Researcher: A histidine sits on one of the target's strands, between a loop and a patch of aromatic side chains. The target is a halobacterial output domain-containing protein, and the binder is a nanobody.

Target sequence: MSTRIALDDWDRVVEELEAFGRGGEVTTDEDAVRLEFGNARVTVTRAGEVRTGMPLHDFEQTGEATLVLDHDAGELTVEGDDGEYTFRRPGG

Starting nanobody: EVQLQASGGGLVQAGGSLRLSCAASRSIANALGNGWYRQAPGKQRELVASITRDGAELYPDSVKGRFAISRDNAENTVYLQMNSLKPEDTAVYYCNTGVNPGEGFWGQGTQVTVSS

A model of the two together, with the target as the first chain:
């Protein structure tokens, strides 16, 4: 089951990303959430920046975005004006 | 220096499948990540799949559910399984091995042509 969250619902973005980041490392500050799964990273800022991936192999979205999280599948999809992409965390 | 050789391209009908291989000249076990990119005439090169050493994967929506990246460290090879191919997937496909600090190695491209 997937959960859809707009970035302006920041308290929910933080809650859902912290849950998605289990098994990795999660760093949360006032303006950003960062998940780390080894060399792969997900960074979401309150200002609307989303970067997902690893060095040289990432996607970056700015502006309006919707996060779609499927915690059972271990998938995070970023839906933005410039396109959509899906990150699958290690181990599902 | 790592030499990469991409292979497995060719002509295939829409709806078909291909598996691309990217063989490395030495071990890729310590590479930070591996990626497949494609470039169609007149378009910018785009990422179509990447995988980290730990198994995280990343796909654009245009190929999600159809393409799958994998790597076999014992064979020093990265694969891209492409299913349900569409004419829009026609491009030269390139593989890449990423290293820290952010410098990557690129293979020669392999042509994939999908006919309708």
């Amino acid at each position: 089951m997937s959960t859809r969250i707009a970035l302006d619902d920041w308290d929910r973005v933080v809650e859902e990303l912290e849950a998605f980041g289990r098994g990795g490392e999660v760093t949360t500050d006032e303006d950003a959430v960062r998940l780390e799964f080894g060399n792969a990273r997900v960074t979401v800022t309150r200002a609307g920046e989303v970067r997902t991936g690893m060095p040289l192999h990432d996607f970056e979205q700015t502006g309006e975005a919707t996060l779609v999280l499927d915690h059972d599948a271990g998938e995070l999809t970023v839906e933005g004006d410039d396109g959509e992409y899906t990150f699958r965390r290690p181990g599902g | 220096e790592v030499q990469l050789q991409a292979s497995g391209g060719g002509l295939v009908q829409a709806g078909g499948s291909l598996r691309l291989s990217c063989a490395a000249s030495r071990s890729i076990a310590n590479a930070l990540g591996n990626g497949w990119y494609r470039q169609a005439p007149g378009k910018q090169r785009e990422l179509v799949a990447s995988i980290t050493r730990d198994g995280a994967e990343l796909y654009p929506d245009s190929v999600k559910g159809r393409f799958a990246i994998s790597r076999d460290n014992a064979e020093n090879t990265v694969y891209l399984q492409m299913n349900s191919l569409k004419p829009e997937d026609t491009a030269v496909y390139y593989c890449n091995t990423g290293v820290n600090p952010g410098e990557g190695f690129w293979g020669q491209g392999t042509q994939v042509t999908v006919s309708s």

How does the nanobody meet that histidine?

Modeller: Every structure and outcome here is a computer prediction, not a measurement. Numbering each chain sequentially, without an antibody scheme, it is the target's His57, and the nanobody's Tyr37, Leu47, Ser50 and Asn96 gather around it. Nearby, the nanobody's CDR2 and adjoining framework make backbone hydrogen bonds with the target's Glu84, Thr86 and Arg88.

Researcher: The first step changes glycine 35 to arginine in CDR1. The glycine only grazes the target's His57.

Modeller: Computed binding goes down, and the starting design stays. No reliable pose emerges, so I can only suggest that a long, charged side chain lacks room there.

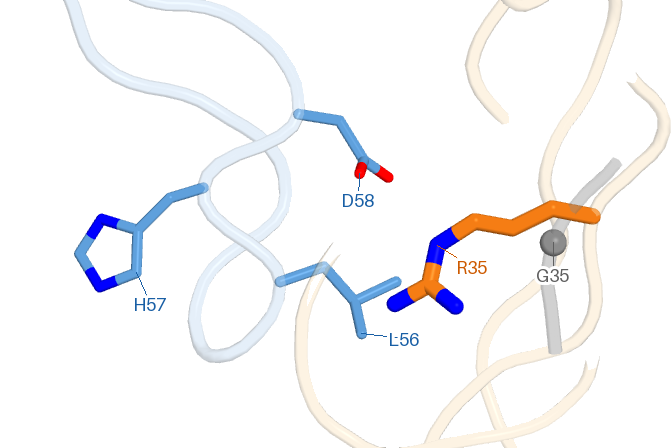
Glycine 35 to arginine near the target's Leu56, His57 and Asp58, with the old side chain gray, the new one orange and the target blue. The close-ups each come from a single predicted structure, whose polar contacts are dashed; the description keeps to bonds found in a majority of the models.

Researcher: What about tyrosine 59 to glutamate in CDR2? Its backbone pairs with that of the target's Thr86.

Modeller: The predicted effect is positive, making this the best design so far. Glu59 keeps the backbone bond and adds a salt bridge to the target's Arg88, while a few packing contacts shift elsewhere. The charge may help, but so may simply replacing the bulky ring.

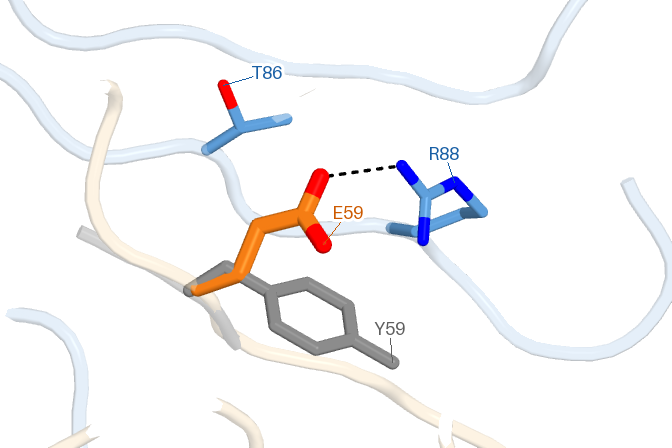
Tyrosine 59 to glutamate beside the target's Thr86 and Arg88.

Researcher: CDR2's Leu58 rests against the target's Met54, Phe59, Tyr85 and Phe87. What does leucine 58 to tyrosine do?

Modeller: The modelled interaction gets much weaker, and leucine stays. The variant has no dependable pose. A larger ring tipped with a hydroxyl probably fits this hydrophobic pocket poorly.

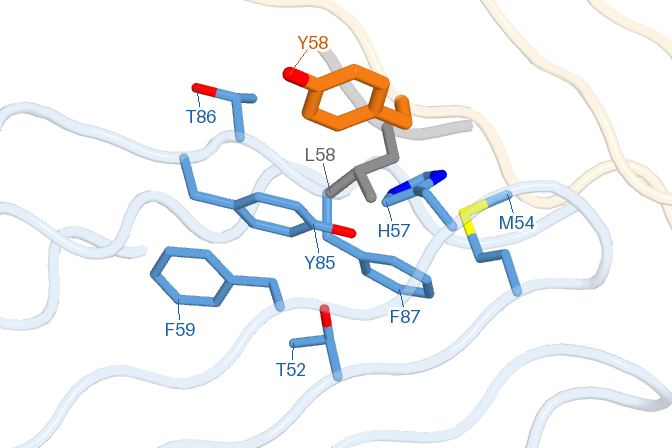
Leucine 58 to tyrosine among the target's Met54, Phe59, Tyr85 and Phe87.

Researcher: Next is aspartate 54 to glutamate, also in CDR2. The aspartate hydrogen-bonds to the backbone of the target's Asn39.

Modeller: Computed binding goes up, and the mutation is carried forward. Glu54 keeps that bond, adds one to the Asn39 side chain and lies against the target's Gly38 and Asn39. The extra methylene seems to let the same charge reach further along this loop.

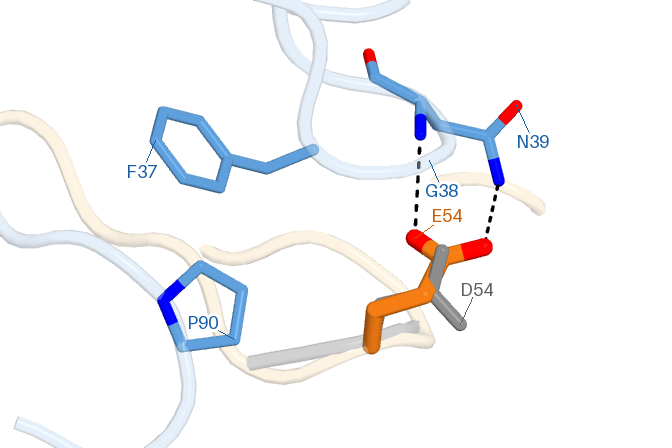
Aspartate 54 to glutamate beside the target's Gly38 and Asn39.

Researcher: And leucine 58 to histidine? The leucine now touches the target's Thr52 as well as Met54 and the three aromatics.

Modeller: The predicted effect is strongly negative, so it is dropped. His58 hydrogen-bonds to the target's Thr52 and still meets the aromatics, but loses Met54. The nanobody's Leu47 also leaves the target's Phe59. A polar bond apparently cannot repay the lost hydrophobic fit.

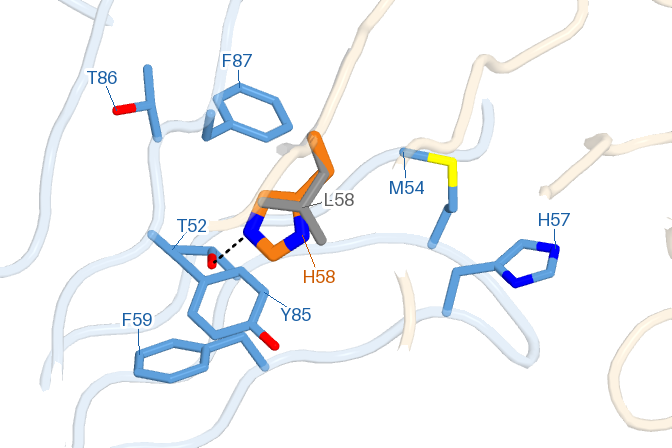
Leucine 58 to histidine among the target's Thr52, Phe59, Tyr85 and Phe87.

Researcher: In CDR3, Gly98 just brushes the target's Leu56. How does glycine 98 to proline fare?

Modeller: It weakens the modelled interaction and is not kept. Pro98 does pack against Leu56, but the nanobody's Tyr37 loses its hydrogen bond and packing with the target's His57. Proline's constrained backbone may disturb the surrounding fit.

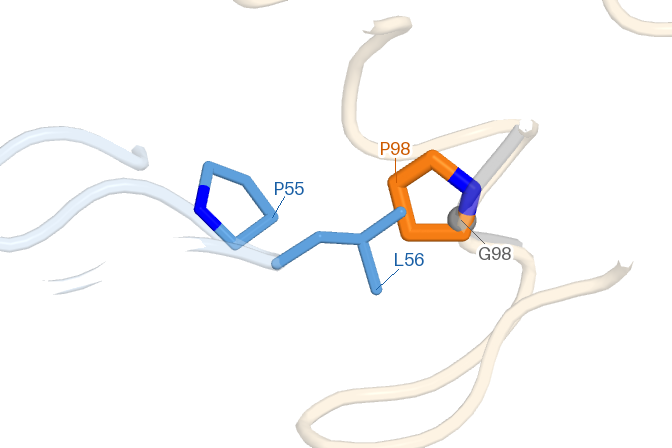
Glycine 98 to proline near the target's Pro55 and Leu56.

Researcher: Take leucine 58 to arginine, with the leucine still in its pocket of target residues Thr52, Met54, Phe59, Tyr85 and Phe87.

Modeller: Computed binding goes down sharply, and leucine remains. Arg58 hydrogen-bonds to the target's Thr52 and the backbone of His57, yet gives up both phenylalanines. With tyrosine and histidine, this suggests the pocket prefers a compact, nonpolar occupant to extra hydrogen bonds.

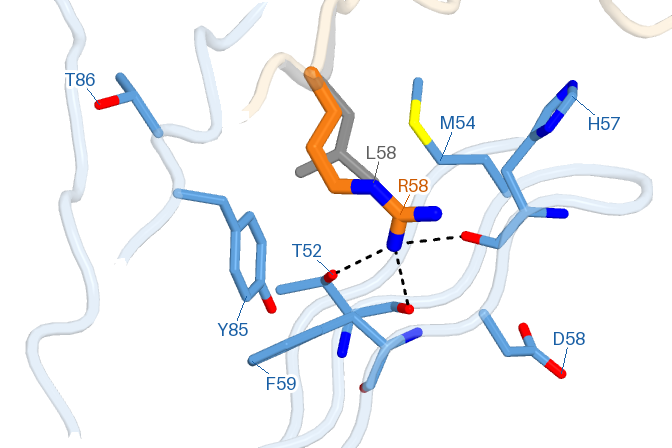
Leucine 58 to arginine near the target's Thr52, Met54, His57 and Tyr85.

Researcher: What happens with glycine 55 to leucine? This CDR2 glycine has only glancing contact with the target's Arg88 and Pro90.

Modeller: The modelled interaction gets far weaker, so glycine stays. No trustworthy pose is available to explain it. The turn may need a backbone shape that glycine adopts easily, or leucine may crowd the target.

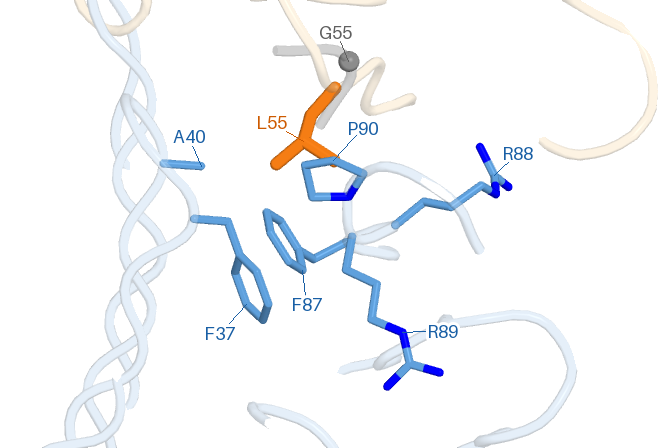
Glycine 55 to leucine, overlaid on the earlier design's pose near the target's Phe87, Arg88 and Pro90.

Researcher: Now proline 101 to arginine in CDR3. The proline has no lasting contact with the target.

Modeller: Here the predicted effect is positive, giving a new best design so far. Arg101 hydrogen-bonds to the backbones of the target's Asn39 and Met54 and packs against its Arg41. Arginine is long and rich in donors for backbone carbonyls, which likely outweighs having two positive charges close together.

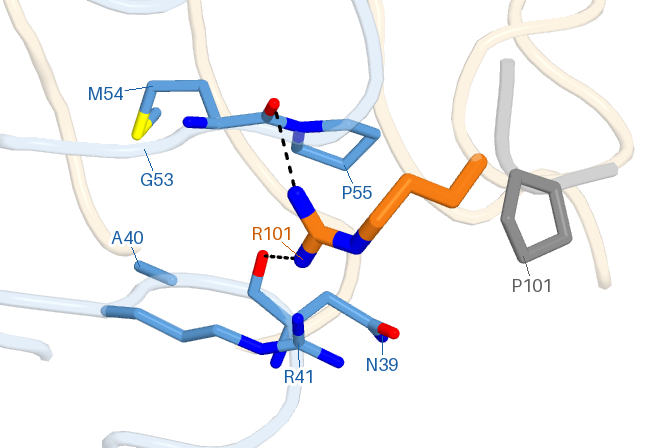
Proline 101 to arginine near the target's Asn39, Arg41 and Met54.

Researcher: Further along CDR3, Glu103 skims the target's Leu56. What of glutamate 103 to proline?

Modeller: Computed binding goes down, and the glutamate is retained. Pro103 makes no stable contact. The nanobody's Gly102 loses its backbone bond to the target's Pro55, and Arg101 stops packing against the target's Arg41. Proline probably bends the loop away from its neighbours' partners.

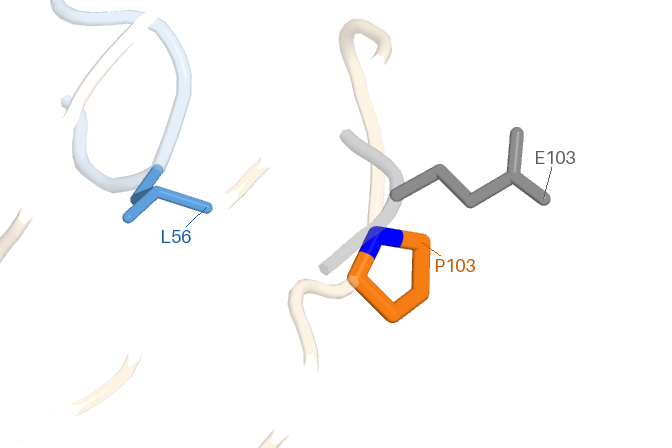
Glutamate 103 to proline near the target's Leu56.

Researcher: In CDR1, Leu32 leans on the target's Asn39 and Pro55. What follows from leucine 32 to methionine?

Modeller: A weaker modelled interaction, so leucine stays. Met32 touches the same two residues, and the contacts do not explain the difference.

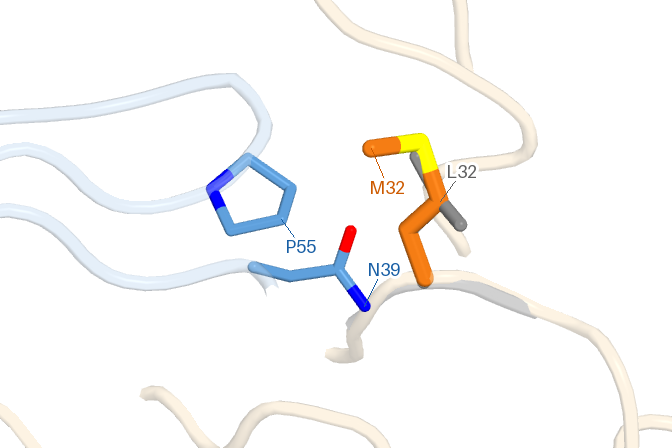
Leucine 32 to methionine beside the target's Asn39 and Pro55.

Researcher: Then glutamate 59 to threonine. At this point the glutamate's only steady contact is its backbone bond to the target's Thr86.

Modeller: Computed binding is essentially unchanged, and the best design so far keeps glutamate. Thr59 makes the same backbone bond. The salt bridge to the target's Arg88 comes and goes between models, so the earlier gain may owe more to removing tyrosine than to adding charge.

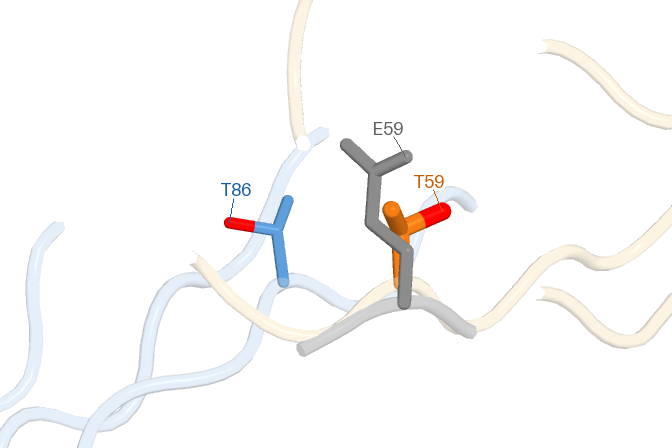
Glutamate 59 to threonine beside the target's Thr86.

Researcher: What about glycine 98 to alanine, where the glycine hardly reaches the target's Leu56?

Modeller: The modelled interaction gets stronger, and alanine is carried forward. Ala98 packs against Leu56 with no contacts lost elsewhere. A methyl group plausibly fills a small gap without proline's backbone constraints.

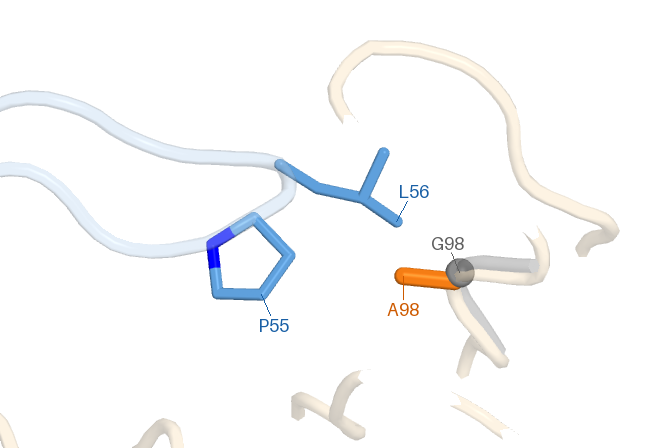
Glycine 98 to alanine near the target's Pro55 and Leu56.

Researcher: The nanobody's own Thr52, in CDR2, nestles against the target's Asn39, Ala40, Met54 and Pro55. How does threonine 52 to tyrosine do?

Modeller: Its predicted effect is heavily negative, and it is discarded. Tyr52 keeps those partners and adds packing and a hydrogen bond at the backbone of the target's Gly53. However, the nanobody's Leu58 loses the target's Tyr85. The ring may wedge the surfaces apart.

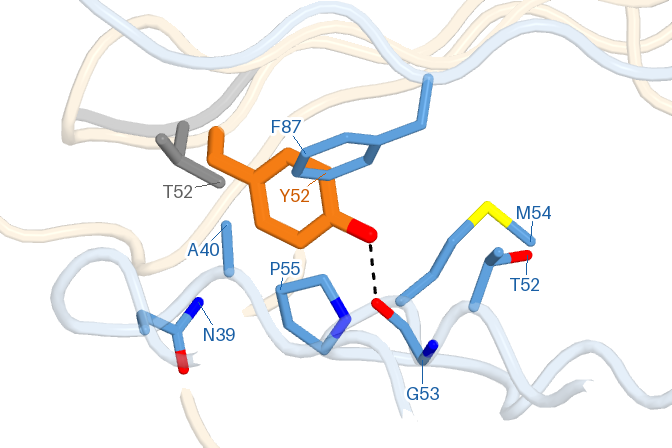
Threonine 52 to tyrosine among the target's Asn39, Ala40, Gly53, Met54 and Pro55.

Researcher: And threonine 52 to methionine, starting from those same four contacts?

Modeller: Computed binding again goes far down, so threonine remains. Met52 touches all four, but the nanobody's Glu54 loses its packing and backbone bond with the target's Asn39, and Leu58 loses the target's Thr52. Both replacements suggest that extra bulk here displaces the neighbours.

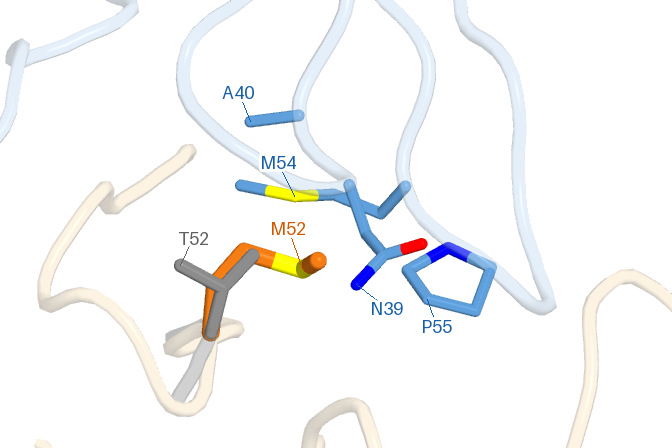
Threonine 52 to methionine among the target's Asn39, Ala40, Met54 and Pro55.

Researcher: CDR3's Ala98 sits against the target's Leu56. What does alanine 98 to leucine bring?

Modeller: A much weaker modelled interaction, and alanine stays. Leu98 reaches the target's Met54 and Pro55 too, and some framework contacts appear. But the nanobody's Thr52 and Arg101 lose the target's Asn39, and its Asn96 loses Leu56. The gap seems to hold a methyl and little more.

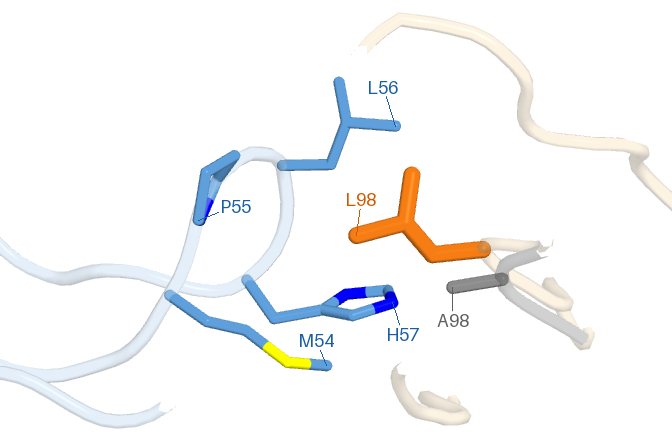
Alanine 98 to leucine near the target's Met54, Pro55 and Leu56.

Researcher: Consider glycine 33 to proline in CDR1. The glycine lightly touches the target's Pro55.

Modeller: The predicted effect is large and negative, so glycine is kept. Pro33 packs against Pro55, but the nanobody's Leu32 and Thr52 both lose that residue, and Leu32 also loses the target's Asn39. The rigid ring probably reshapes CDR1.

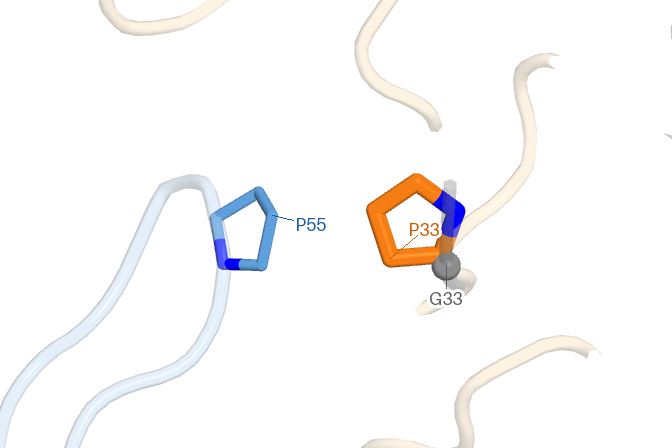
Glycine 33 to proline beside the target's Pro55.

Researcher: CDR2's Glu57 makes a backbone bond and a salt bridge with the target's Arg88. What about glutamate 57 to aspartate?

Modeller: Computed binding goes down, and glutamate stays. Asp57 keeps both interactions and packs against Arg88, but the nanobody's Leu58 loses the target's Phe87, and its Lys64 loses a salt bridge to the target's Glu75. The shorter side chain may tug the strand out of position.

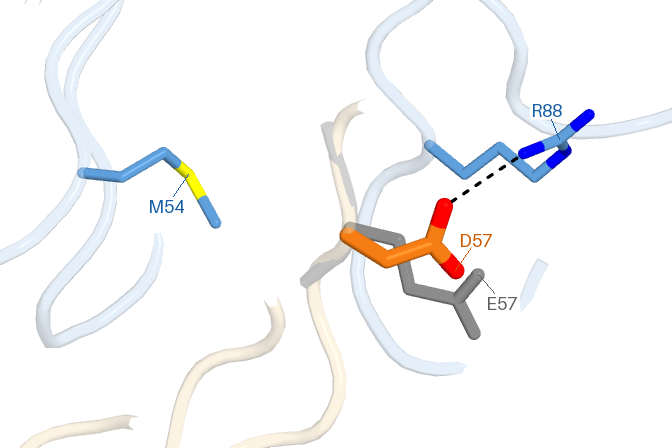
Glutamate 57 to aspartate near the target's Met54 and Arg88.

Researcher: Which design comes out best overall?

Modeller: The one combining tyrosine 59 to glutamate, aspartate 54 to glutamate, proline 101 to arginine and glycine 98 to alanine. Its modelled interaction is much stronger than the starting design's, and the interface is predicted with confidence.

Final nanobody: EVQLQASGGGLVQAGGSLRLSCAASRSIANALGNGWYRQAPGKQRELVASITREGAELEPDSVKGRFAISRDNAENTVYLQMNSLKPEDTAVYYCNTAVNRGEGFWGQGTQVTVSS

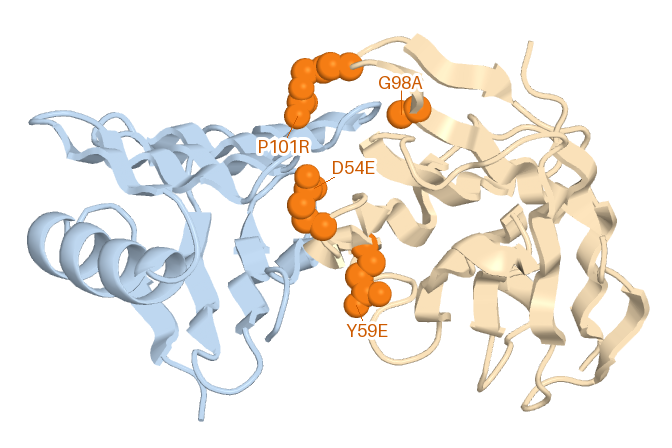
The final complex, with the target pale blue, the nanobody pale orange and the mutated side chains as orange spheres.

Researcher: So what does this target want from a binder?

Modeller: The predictions favor a compact hydrophobic side chain, leucine at binder position 58, in the pocket formed by the target's Met54, Phe59, Tyr85 and Phe87. Around it, binder residues 57, 59 and 61 pair backbones with the target's Arg88, Thr86 and Glu84. Glutamate is preferred to aspartate at 57, while glutamate or threonine serves at 59. The binder's Tyr37 and Leu47 hold the target's His57, and its Lys64 pairs with the target's Glu75.

The target's Asn39 loop suits long polar side chains, the binder's Glu54 and Arg101. Near the target's Pro55 and Leu56, the favored binder residues are leucine at 32, threonine at 52 and alanine at 98.

The predictions disfavor polar or aromatic replacements at binder position 58, large side chains at 35, 52, 55 and 98, and proline at 33, 98 and 103. A new contact tends to help only when its neighbours keep theirs.